# Tuning an antibody against the DAC domain of DisA

The target was the diadenylate cyclase (DAC) domain of the DNA integrity scanning protein DisA from *Clostridium botulinum*.

Target sequence: DKELMNILKIMAPGTPLREGLENILRAKTGGLLILGDSDQILKLVDGGFKINSEYSPSYVYELAKMDGSIVLSSDLKKILCANAQLIPDSSIPTFETGTRHRTADRVAKQTGAIVIAISQRRNIITVYKGGIKYVLRDS

Starting antibody Fv: VH: QVQLVQSGAEVKKPGASVKVSCKASGYTLTHFDIHWVRQAPGQGLEWMGYIEPGSGDTKYNEKFRGKATMTSDTSASTAYMELSSLRSDDTAVYYCARPLLYEGYLLYWGQGTTVTVSS VL: DIVMTQSPSTLSASVGDRVTITCKASQDIYDDLAWYQQKPGKAPKLLISDADDLQSGVPSRFSGSGSGTEFTLTISSLQPDDFATYFCQQSYAEPWTFGQGTKLEIK

Predicted structure:
Amino acid sequence: DKELMNILKIMAPGTPLREGLENILRAKTGGLLILGDSDQILKLVDGGFKINSEYSPSYVYELAKMDGSIVLSSDLKKILCANAQLIPDSSIPTFETGTRHRTADRVAKQTGAIVIAISQRRNIITVYKGGIKYVLRDS
Amino acid sequence: QVQLVQSGAEVKKPGASVKVSCKASGYTLTHFDIHWVRQAPGQGLEWMGYIEPGSGDTKYNEKFRGKATMTSDTSASTAYMELSSLRSDDTAVYYCARPLLYEGYLLYWGQGTTVTVSS
Amino acid sequence: DIVMTQSPSTLSASVGDRVTITCKASQDIYDDLAWYQQKPGKAPKLLISDADDLQSGVPSRFSGSGSGTEFTLTISSLQPDDFATYFCQQSYAEPWTFGQGTKLEIK
Repeated sequence: DKELMNILKIMAPGTPLREGLENILRAKTGGLLILGDSDQILKLVDGGFKINSEYSPSYVYELAKMDGSIVLSSDLKKILCANAQLIPDSSIPTFETGTRHRTADRVAKQTGAIVIAISQRRNIITVYKGGIKYVLRDS
Repeated sequence: QVQLVQSGAEVKKPGASVKVSCKASGYTLTHFDIHWVRQAPGQGLEWMGYIEPGSGDTKYNEKFRGKATMTSDTSASTAYMELSSLRSDDTAVYYCARPLLYEGYLLYWGQGTTVTVSS
Repeated sequence: DIVMTQSPSTLSASVGDRVTITCKASQDIYDDLAWYQQKPGKAPKLLISDADDLQSGVPSRFSGSGSGTEFTLTISSLQPDDFATYFCQQSYAEPWTFGQGTKLEIK
């Protein structure tokens, strides 16, 4: 399962992305992150604050305290914006409940991007890509 | 600035129906769910459900399934809630409200529409 | 349905007092709780989200605390504008449910 292995590699323990996600879990704020900066992705981004800073696990920790989403560059080296709304095509079906997870599923289906929804209350990180859903639990 | 403006008070007889409107301005209606909340006289607040205006999908509190019908007209930036087969215990103030981005809390509220059902 | 129980139902207090209102959930809702203020004839106003996150424009004398099943709203120095009814609301599970309300009255 090559697509799953790619996702697990990006999220492997010790990677800067994984550290950021774990920081967000500890913050108990929840989170919504989209990985990529293609024109197709950026068209879906509404509002928020332009950040354009170097990626840091501590920065995403602080930024996730705001409602909304965090957009990371395709190479995962920059935080592009935070507190942004993602506006997918609402006609795309989803079986997820809750606005964060509905949005994540639709955006991932629409763009093919990796979208990450974090529910620290259930201790769950959910990764969406192209209609595929992977649940990452605390070890 | 975000604003939700509801239609005016209604007085109805038992068995009738009523359709309450909620016109949104200051944002795009399809970008957020619209929730409806009831408050009977001297009572607390009751969540009735929501509509996702872009898809037309609805979720109802089971207590109001069959009583309430939520719709929207995206070209008019307006959400609607229709109450059918009205009874005296449907007398209440009905609010529309818009949530935060991804958090389940209601930030913007309409001014409320009083529906009075009396014989 | 998750039952939210507020206490007290009515609270009489004077300007300058510190007041505390409690909200108990019938099951663990983590920190998925909001507090609203409602004045007569007006729509509710969101004060606090996620148990302790003060909304923009809400005076700092308001604070929230708690997690799990027990939550409090505190007003540290009561002002004339604070006499209203207060509701808690859980967003952990649908249907979303509200407490019965606490009416804060001038003594």

The site combined a helix bearing R100, R102 and R106 with nearby strands and the loops around D67, Q85, S90 and R121. Target residues have no prefix, while H: and L: mark the antibody's heavy and light chains, each numbered sequentially. All structures and binding effects were computed from models of the complex, not measured. Each mutant was built on the best design so far, the incumbent, and compared with it.

## Mutant 1

H:Y102Q was paired with L:D32W. In CDR-H3, H:Y102 had nestled among L32, G68, Q85, T99, R100 and T103, hydrogen-bonding to D67 and the L86 backbone. L:D32 had no steady partner.

The pair was predicted to diminish binding greatly. No reliable pose emerged, and the two effects could not be separated.

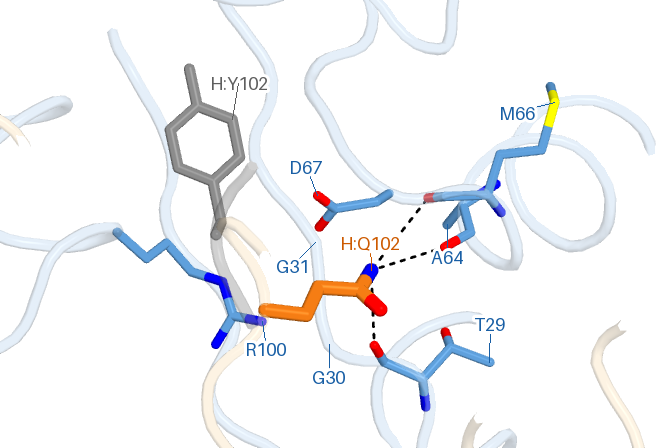
H:Y102Q near D67 and R100, with the old side chain gray, the new one orange and target residues blue. In every panel, a dashed line is a polar contact in that particular model; the description keeps to bonds found in a majority of the models.

## Mutant 2

H:Y102F removed only the tyrosine's hydroxyl, the group that had bonded to the L86 backbone.

A large predicted loss followed, and the antibody's placement became uncertain. Because phenylalanine keeps the ring, packing alone was apparently insufficient. The hydroxyl probably fixed the ring in place and satisfied a backbone polar group.

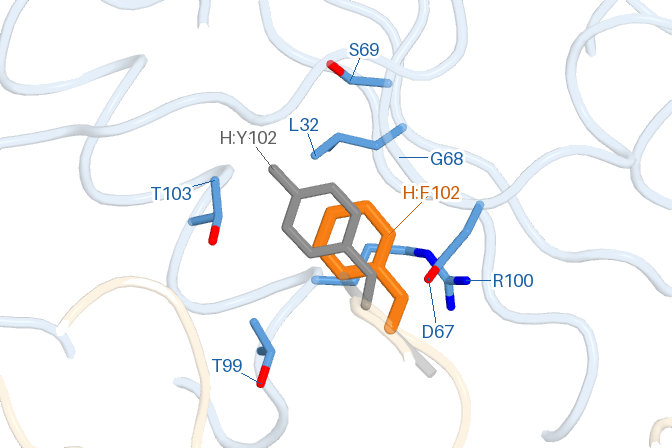
H:Y102F among L32, G68, R100 and T103.

## Mutant 3

H:L101I accompanied H:Y102N. The leucine had lain against D67, G68 and Q85 beside the tyrosine, its backbone bonding to D67.

The modelled interface deteriorated severely, leaving no dependable pose. Asparagine was probably too short to replace either ring or hydroxyl, though the isoleucine may also have contributed.

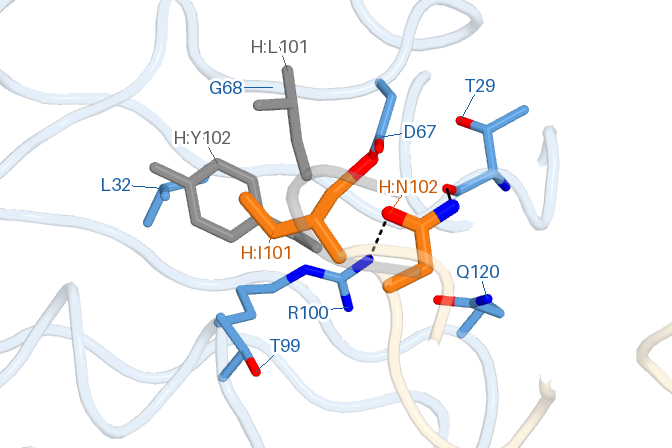
H:L101I and H:Y102N near L32, D67, G68 and R100.

## Mutant 4

H:G54D put an acid in CDR-H2, where glycine had just grazed S90.

This mutant was predicted to bind far more weakly. Without a trustworthy pose, contacts could not explain why. Glycine permits tight turns, so aspartate may have strained or crowded the loop.

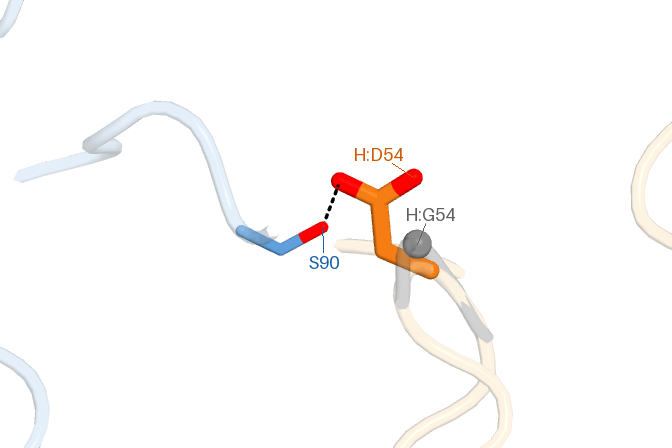
H:G54D beside S90.

## Mutant 5

H:G104D in CDR-H3 came with L:D31E in CDR-L1. The glycine had made no lasting contact, and L:D31 had only brushed K28.

The modelled interface improved, making this the incumbent. L:E31 formed a salt bridge with K28, and H:D104 lightly touched G98 and T99, although H:L101 and H:Y102 lost their backbone bonds to D67. Glutamate's longer reach plausibly helped, but neither change was made alone.

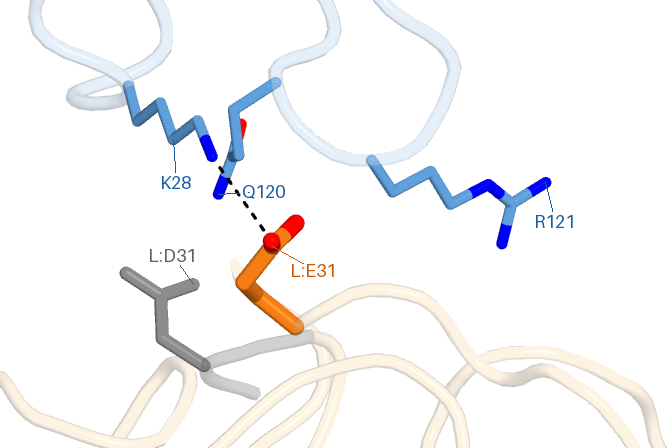
L:D31E with K28, Q120 and R121.

## Mutant 6

H:D57N neutralized a CDR-H2 aspartate at the fringe of R106.

Predicted binding was essentially unchanged, so the incumbent stayed. Asparagine made the same glancing contact, suggesting that the charge had contributed little.

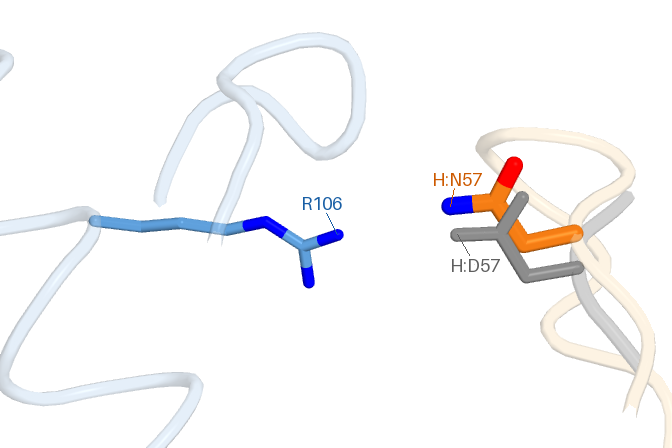
H:D57N beside R106.

## Mutant 7

H:G54N and H:S55Q enlarged adjacent residues. In the incumbent, the glycine's backbone bonded to S90, while the serine skimmed S90 and R106.

The predicted loss was large. H:N54 bonded to the S90 backbone, and H:Q55 to R106 and the T94 backbone. However, the H:E52 salt bridge to R102 disappeared, as did the hold of H:H31 and H:F32 on Q85. The larger residues seemingly shifted the antibody, gaining local bonds at the expense of more valuable ones.

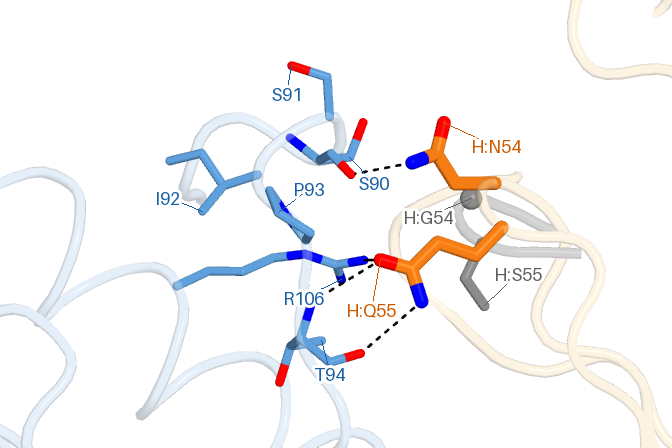
H:G54N and H:S55Q near S90, T94 and R106, with the old binder laid onto the new pose.

## Mutant 8

H:S55T was combined with H:Y102K. The serine had sat loosely by S90 and R106, while the tyrosine filled its pocket and bonded to L86.

Predicted binding fell steeply, with no settled pose. A flexible, charged lysine was probably a poor substitute for the ring, and the threonine's effect remained unknown.

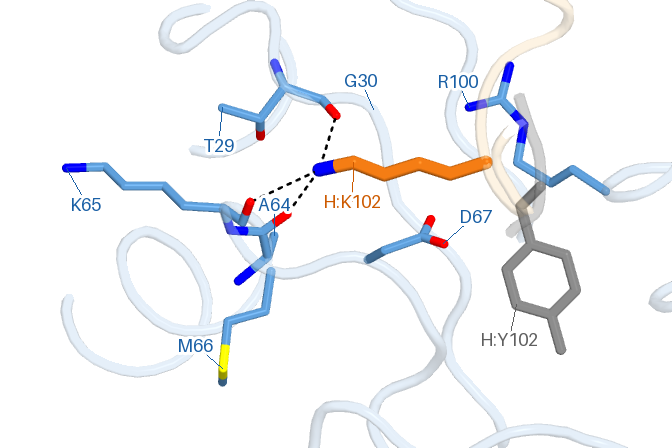
H:Y102K near M66, D67 and R100.

## Mutant 9

H:D104T replaced the aspartate from mutant 5, which had lightly touched G98 and T99.

The change was predicted to diminish binding. Threonine grazed R121 instead, while L:D32 stopped packing against that arginine and H:G54 lost its bond to S90. Aspartate may have better suited the start of the helix at T99, since helix N-termini often favor negative charge.

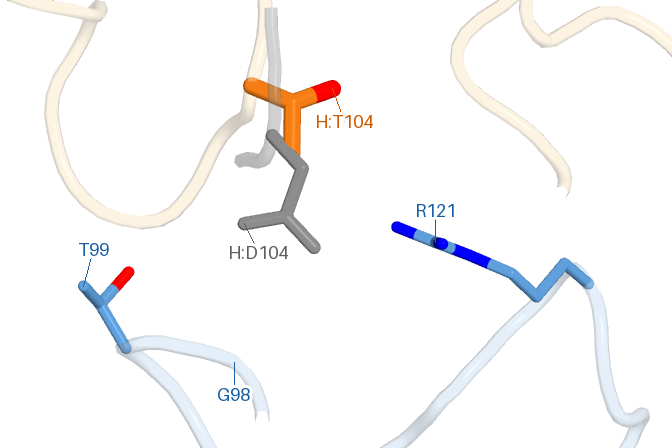
H:D104T with G98, T99 and R121.

## Mutant 10

H:G54A was joined by L:S91Y in CDR-L3. The glycine's backbone had bonded to S90, and the serine had scarcely reached R121.

The modelled interface was about as good as before, and neither change was kept. Alanine preserved the S90 bond, and tyrosine rested against R121. H:54 apparently had room for a methyl group, unless the tyrosine masked a cost.

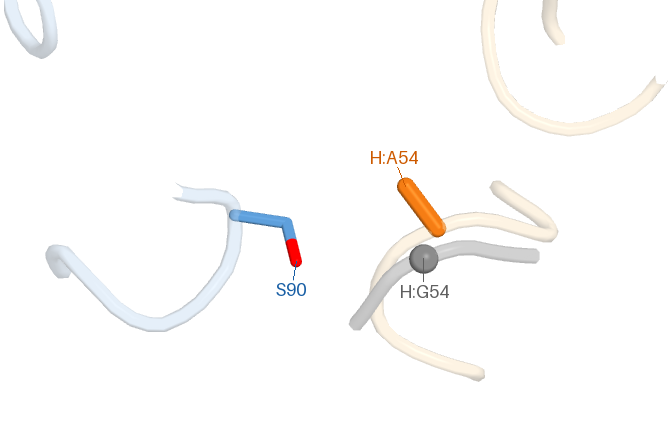
H:G54A beside S90.

## Mutant 11

H:Y102F was paired with H:E103D. The tyrosine had bonded to L86 from its pocket, and the glutamate had formed a salt bridge with R100.

Together they were predicted to diminish binding sharply. Phenylalanine still lay against L32, G68, T99 and R100 but lacked the L86 bond, while aspartate only brushed T29 and R100. Each conservative change thus removed a polar link, and either could have mattered.

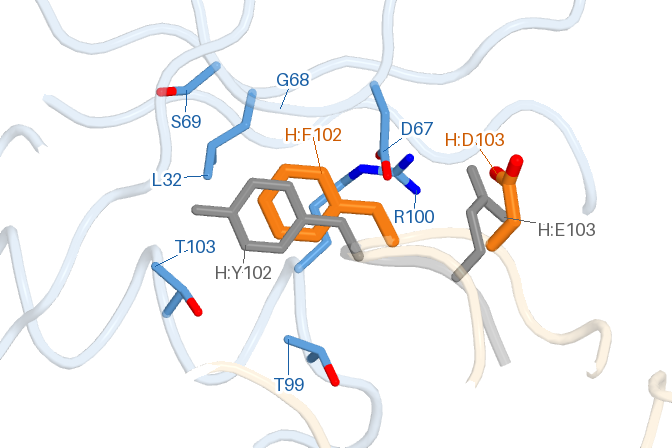
H:Y102F and H:E103D among L32, G68, T99 and R100.

## Mutant 12

L:Y92W enlarged a CDR-L3 ring that had leaned on R122.

Predicted binding held level, and the incumbent remained. Tryptophan kept that packing and added a bond from its backbone to R122. Either aromatic face seemed adequate for this arginine.

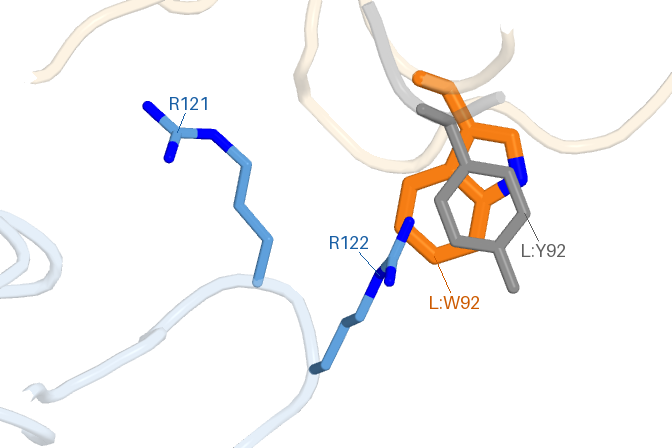
L:Y92W beside R121 and R122.

## Mutant 13

H:L100K introduced a positive charge in CDR-H3, where leucine had no consistent target contact.

A slight predicted gain made this the incumbent. Lysine just reached D67, while H:Y102 lost its packing against T99. Attraction to the acidic D67 was a plausible cause, although the contact was marginal.

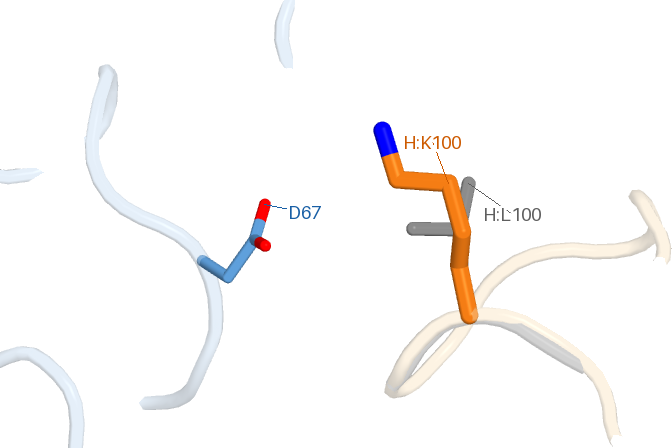
H:L100K near D67.

## Mutant 14

H:Y102F came with L:A93G. The tyrosine had contacted L32, G68, R100 and T103 and bonded to L86, while the alanine had no regular partner.

The modelled interface deteriorated drastically, and no reliable pose was found. Given mutant 2, the missing hydroxyl was probably explanation enough.

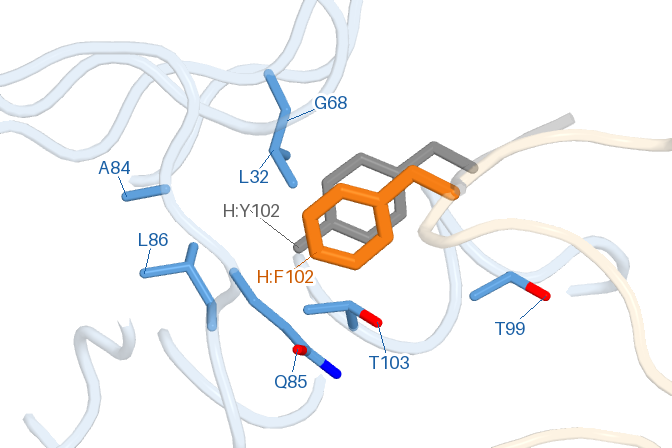
H:Y102F among L32, Q85, L86 and T103.

## Mutant 15

L:D50Y replaced a CDR-L2 aspartate that had pressed against R121 and formed a salt bridge with it.

Neither gain nor loss was predicted, and the change was not retained. Tyrosine packed against Q120 and R121 and hydrogen-bonded to their backbones, apparently offsetting the lost charge pair.

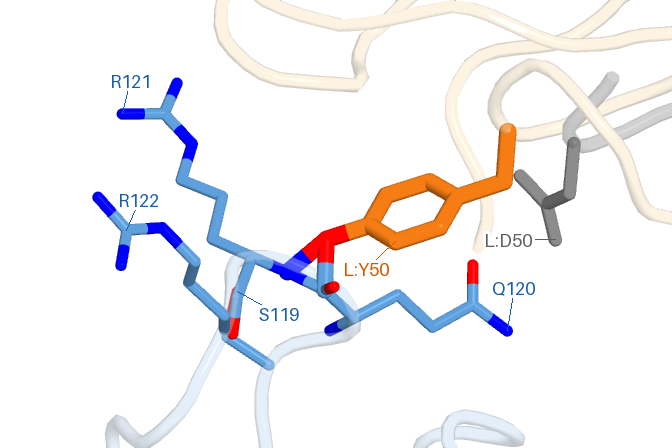
L:D50Y beside Q120 and R121.

## Mutant 16

H:E52D shortened the CDR-H2 acid that had bridged R102 and R106.

The mutant was predicted to bind much more weakly. Both salt bridges survived, so the contacts did not explain the loss. Perhaps the shorter side chain maintained them only with poorer geometry.

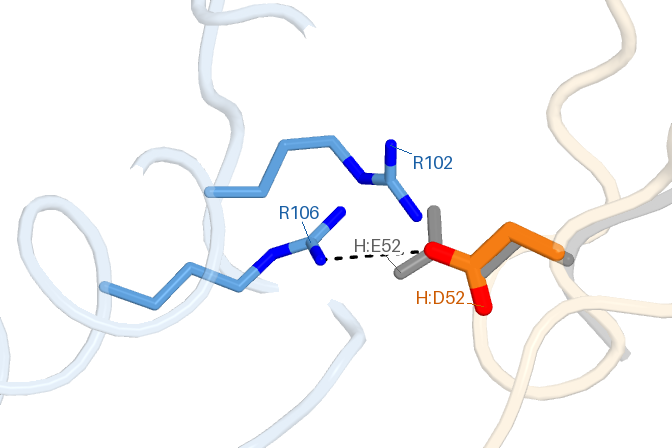
H:E52D with R102 and R106.

## Mutant 17

L:S91Y and L:E94L altered CDR-L3 residues that had no steady target contacts in the incumbent.

The pair was predicted to boost binding slightly and was carried forward. Tyrosine grazed R121, and leucine found no stable partner. Elsewhere, H:K100 formed a salt bridge with D67, and the backbone bond to S90 passed from H:G54 to H:S55. The benefit may therefore have been indirect, and could not be assigned to either change.

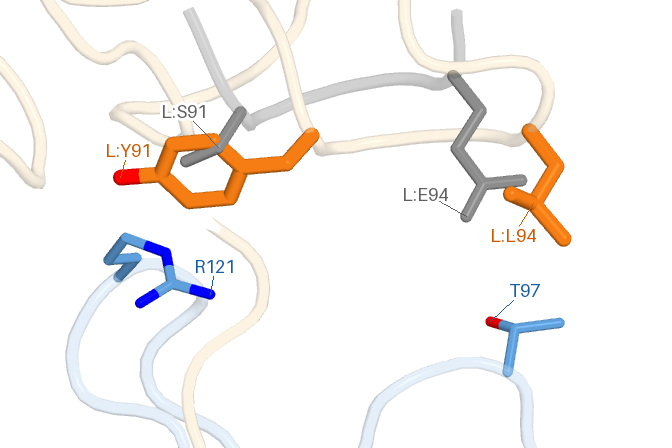
L:S91Y and L:E94L with T97 and R121.

## Mutant 18

H:D57N was made on the updated incumbent, where the aspartate still only skirted R106.

The modelled interface improved slightly, and the change was kept. Asparagine hydrogen-bonded to the S90 backbone, and H:S55 settled against target S91. An amide can donate a hydrogen bond where a carboxylate cannot. Since the same change was neutral in mutant 6, the intervening changes may have brought S90 within reach.

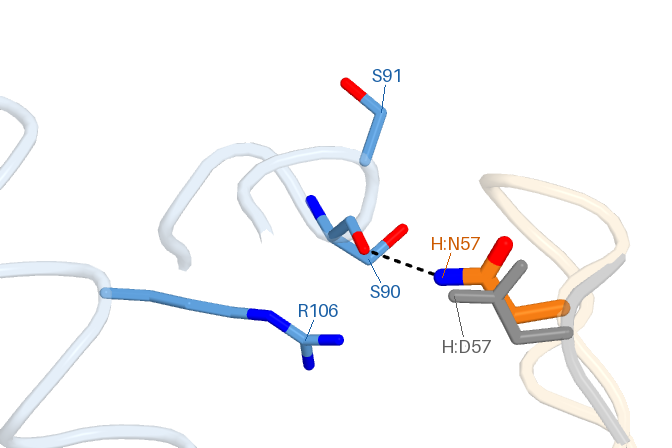
H:D57N with target S90, S91 and R106.

## The final design

Mutant 18 was the best overall and was predicted to bind far more tightly than the start. It carried H:D57N, H:L100K, H:G104D, L:D31E, L:S91Y and L:E94L.

Final sequence: VH: QVQLVQSGAEVKKPGASVKVSCKASGYTLTHFDIHWVRQAPGQGLEWMGYIEPGSGNTKYNEKFRGKATMTSDTSASTAYMELSSLRSDDTAVYYCARPKLYEDYLLYWGQGTTVTVSS VL: DIVMTQSPSTLSASVGDRVTITCKASQDIYEDLAWYQQKPGKAPKLLISDADDLQSGVPSRFSGSGSGTEFTLTISSLQPDDFATYFCQQYYALPWTFGQGTKLEIK

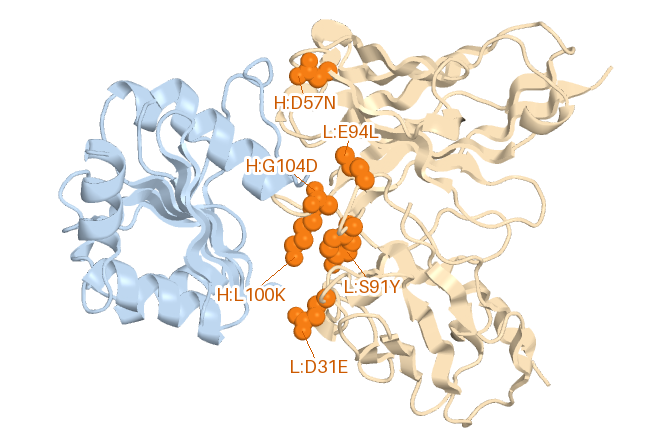
The final complex, with the target pale blue, the binder pale orange and side chains that differ from the start as orange spheres.

## What this target wants from a binder

Above all, the predictions favored tyrosine at H:102, its ring lodged among L32, G68, R100 and T103 and its hydroxyl bonded to the L86 backbone. Nearby, H:H31, H:F32 and H:L101 held Q85.

Around that anchor, they favored acids facing the target's arginines: H:D33 at R102, H:E52 at R102 and R106, H:E103 at R100 and R121, and L:D32 at R121 and R122. Aspartate was preferred to threonine at H:104. Smaller predicted gains came from lysine at H:100, opposite D67, and, in the final background, asparagine at H:57. The light chain allowed more choice, accepting aspartate or tyrosine at L:50 and tyrosine or tryptophan at L:92.

The predictions argued against replacing H:Y102, even with phenylalanine, shortening H:E52, or placing aspartate at H:54, where glycine or alanine fitted. Enlarging H:54 and H:55 together also fared badly, and shortening H:E103 was suspect, though never tested alone.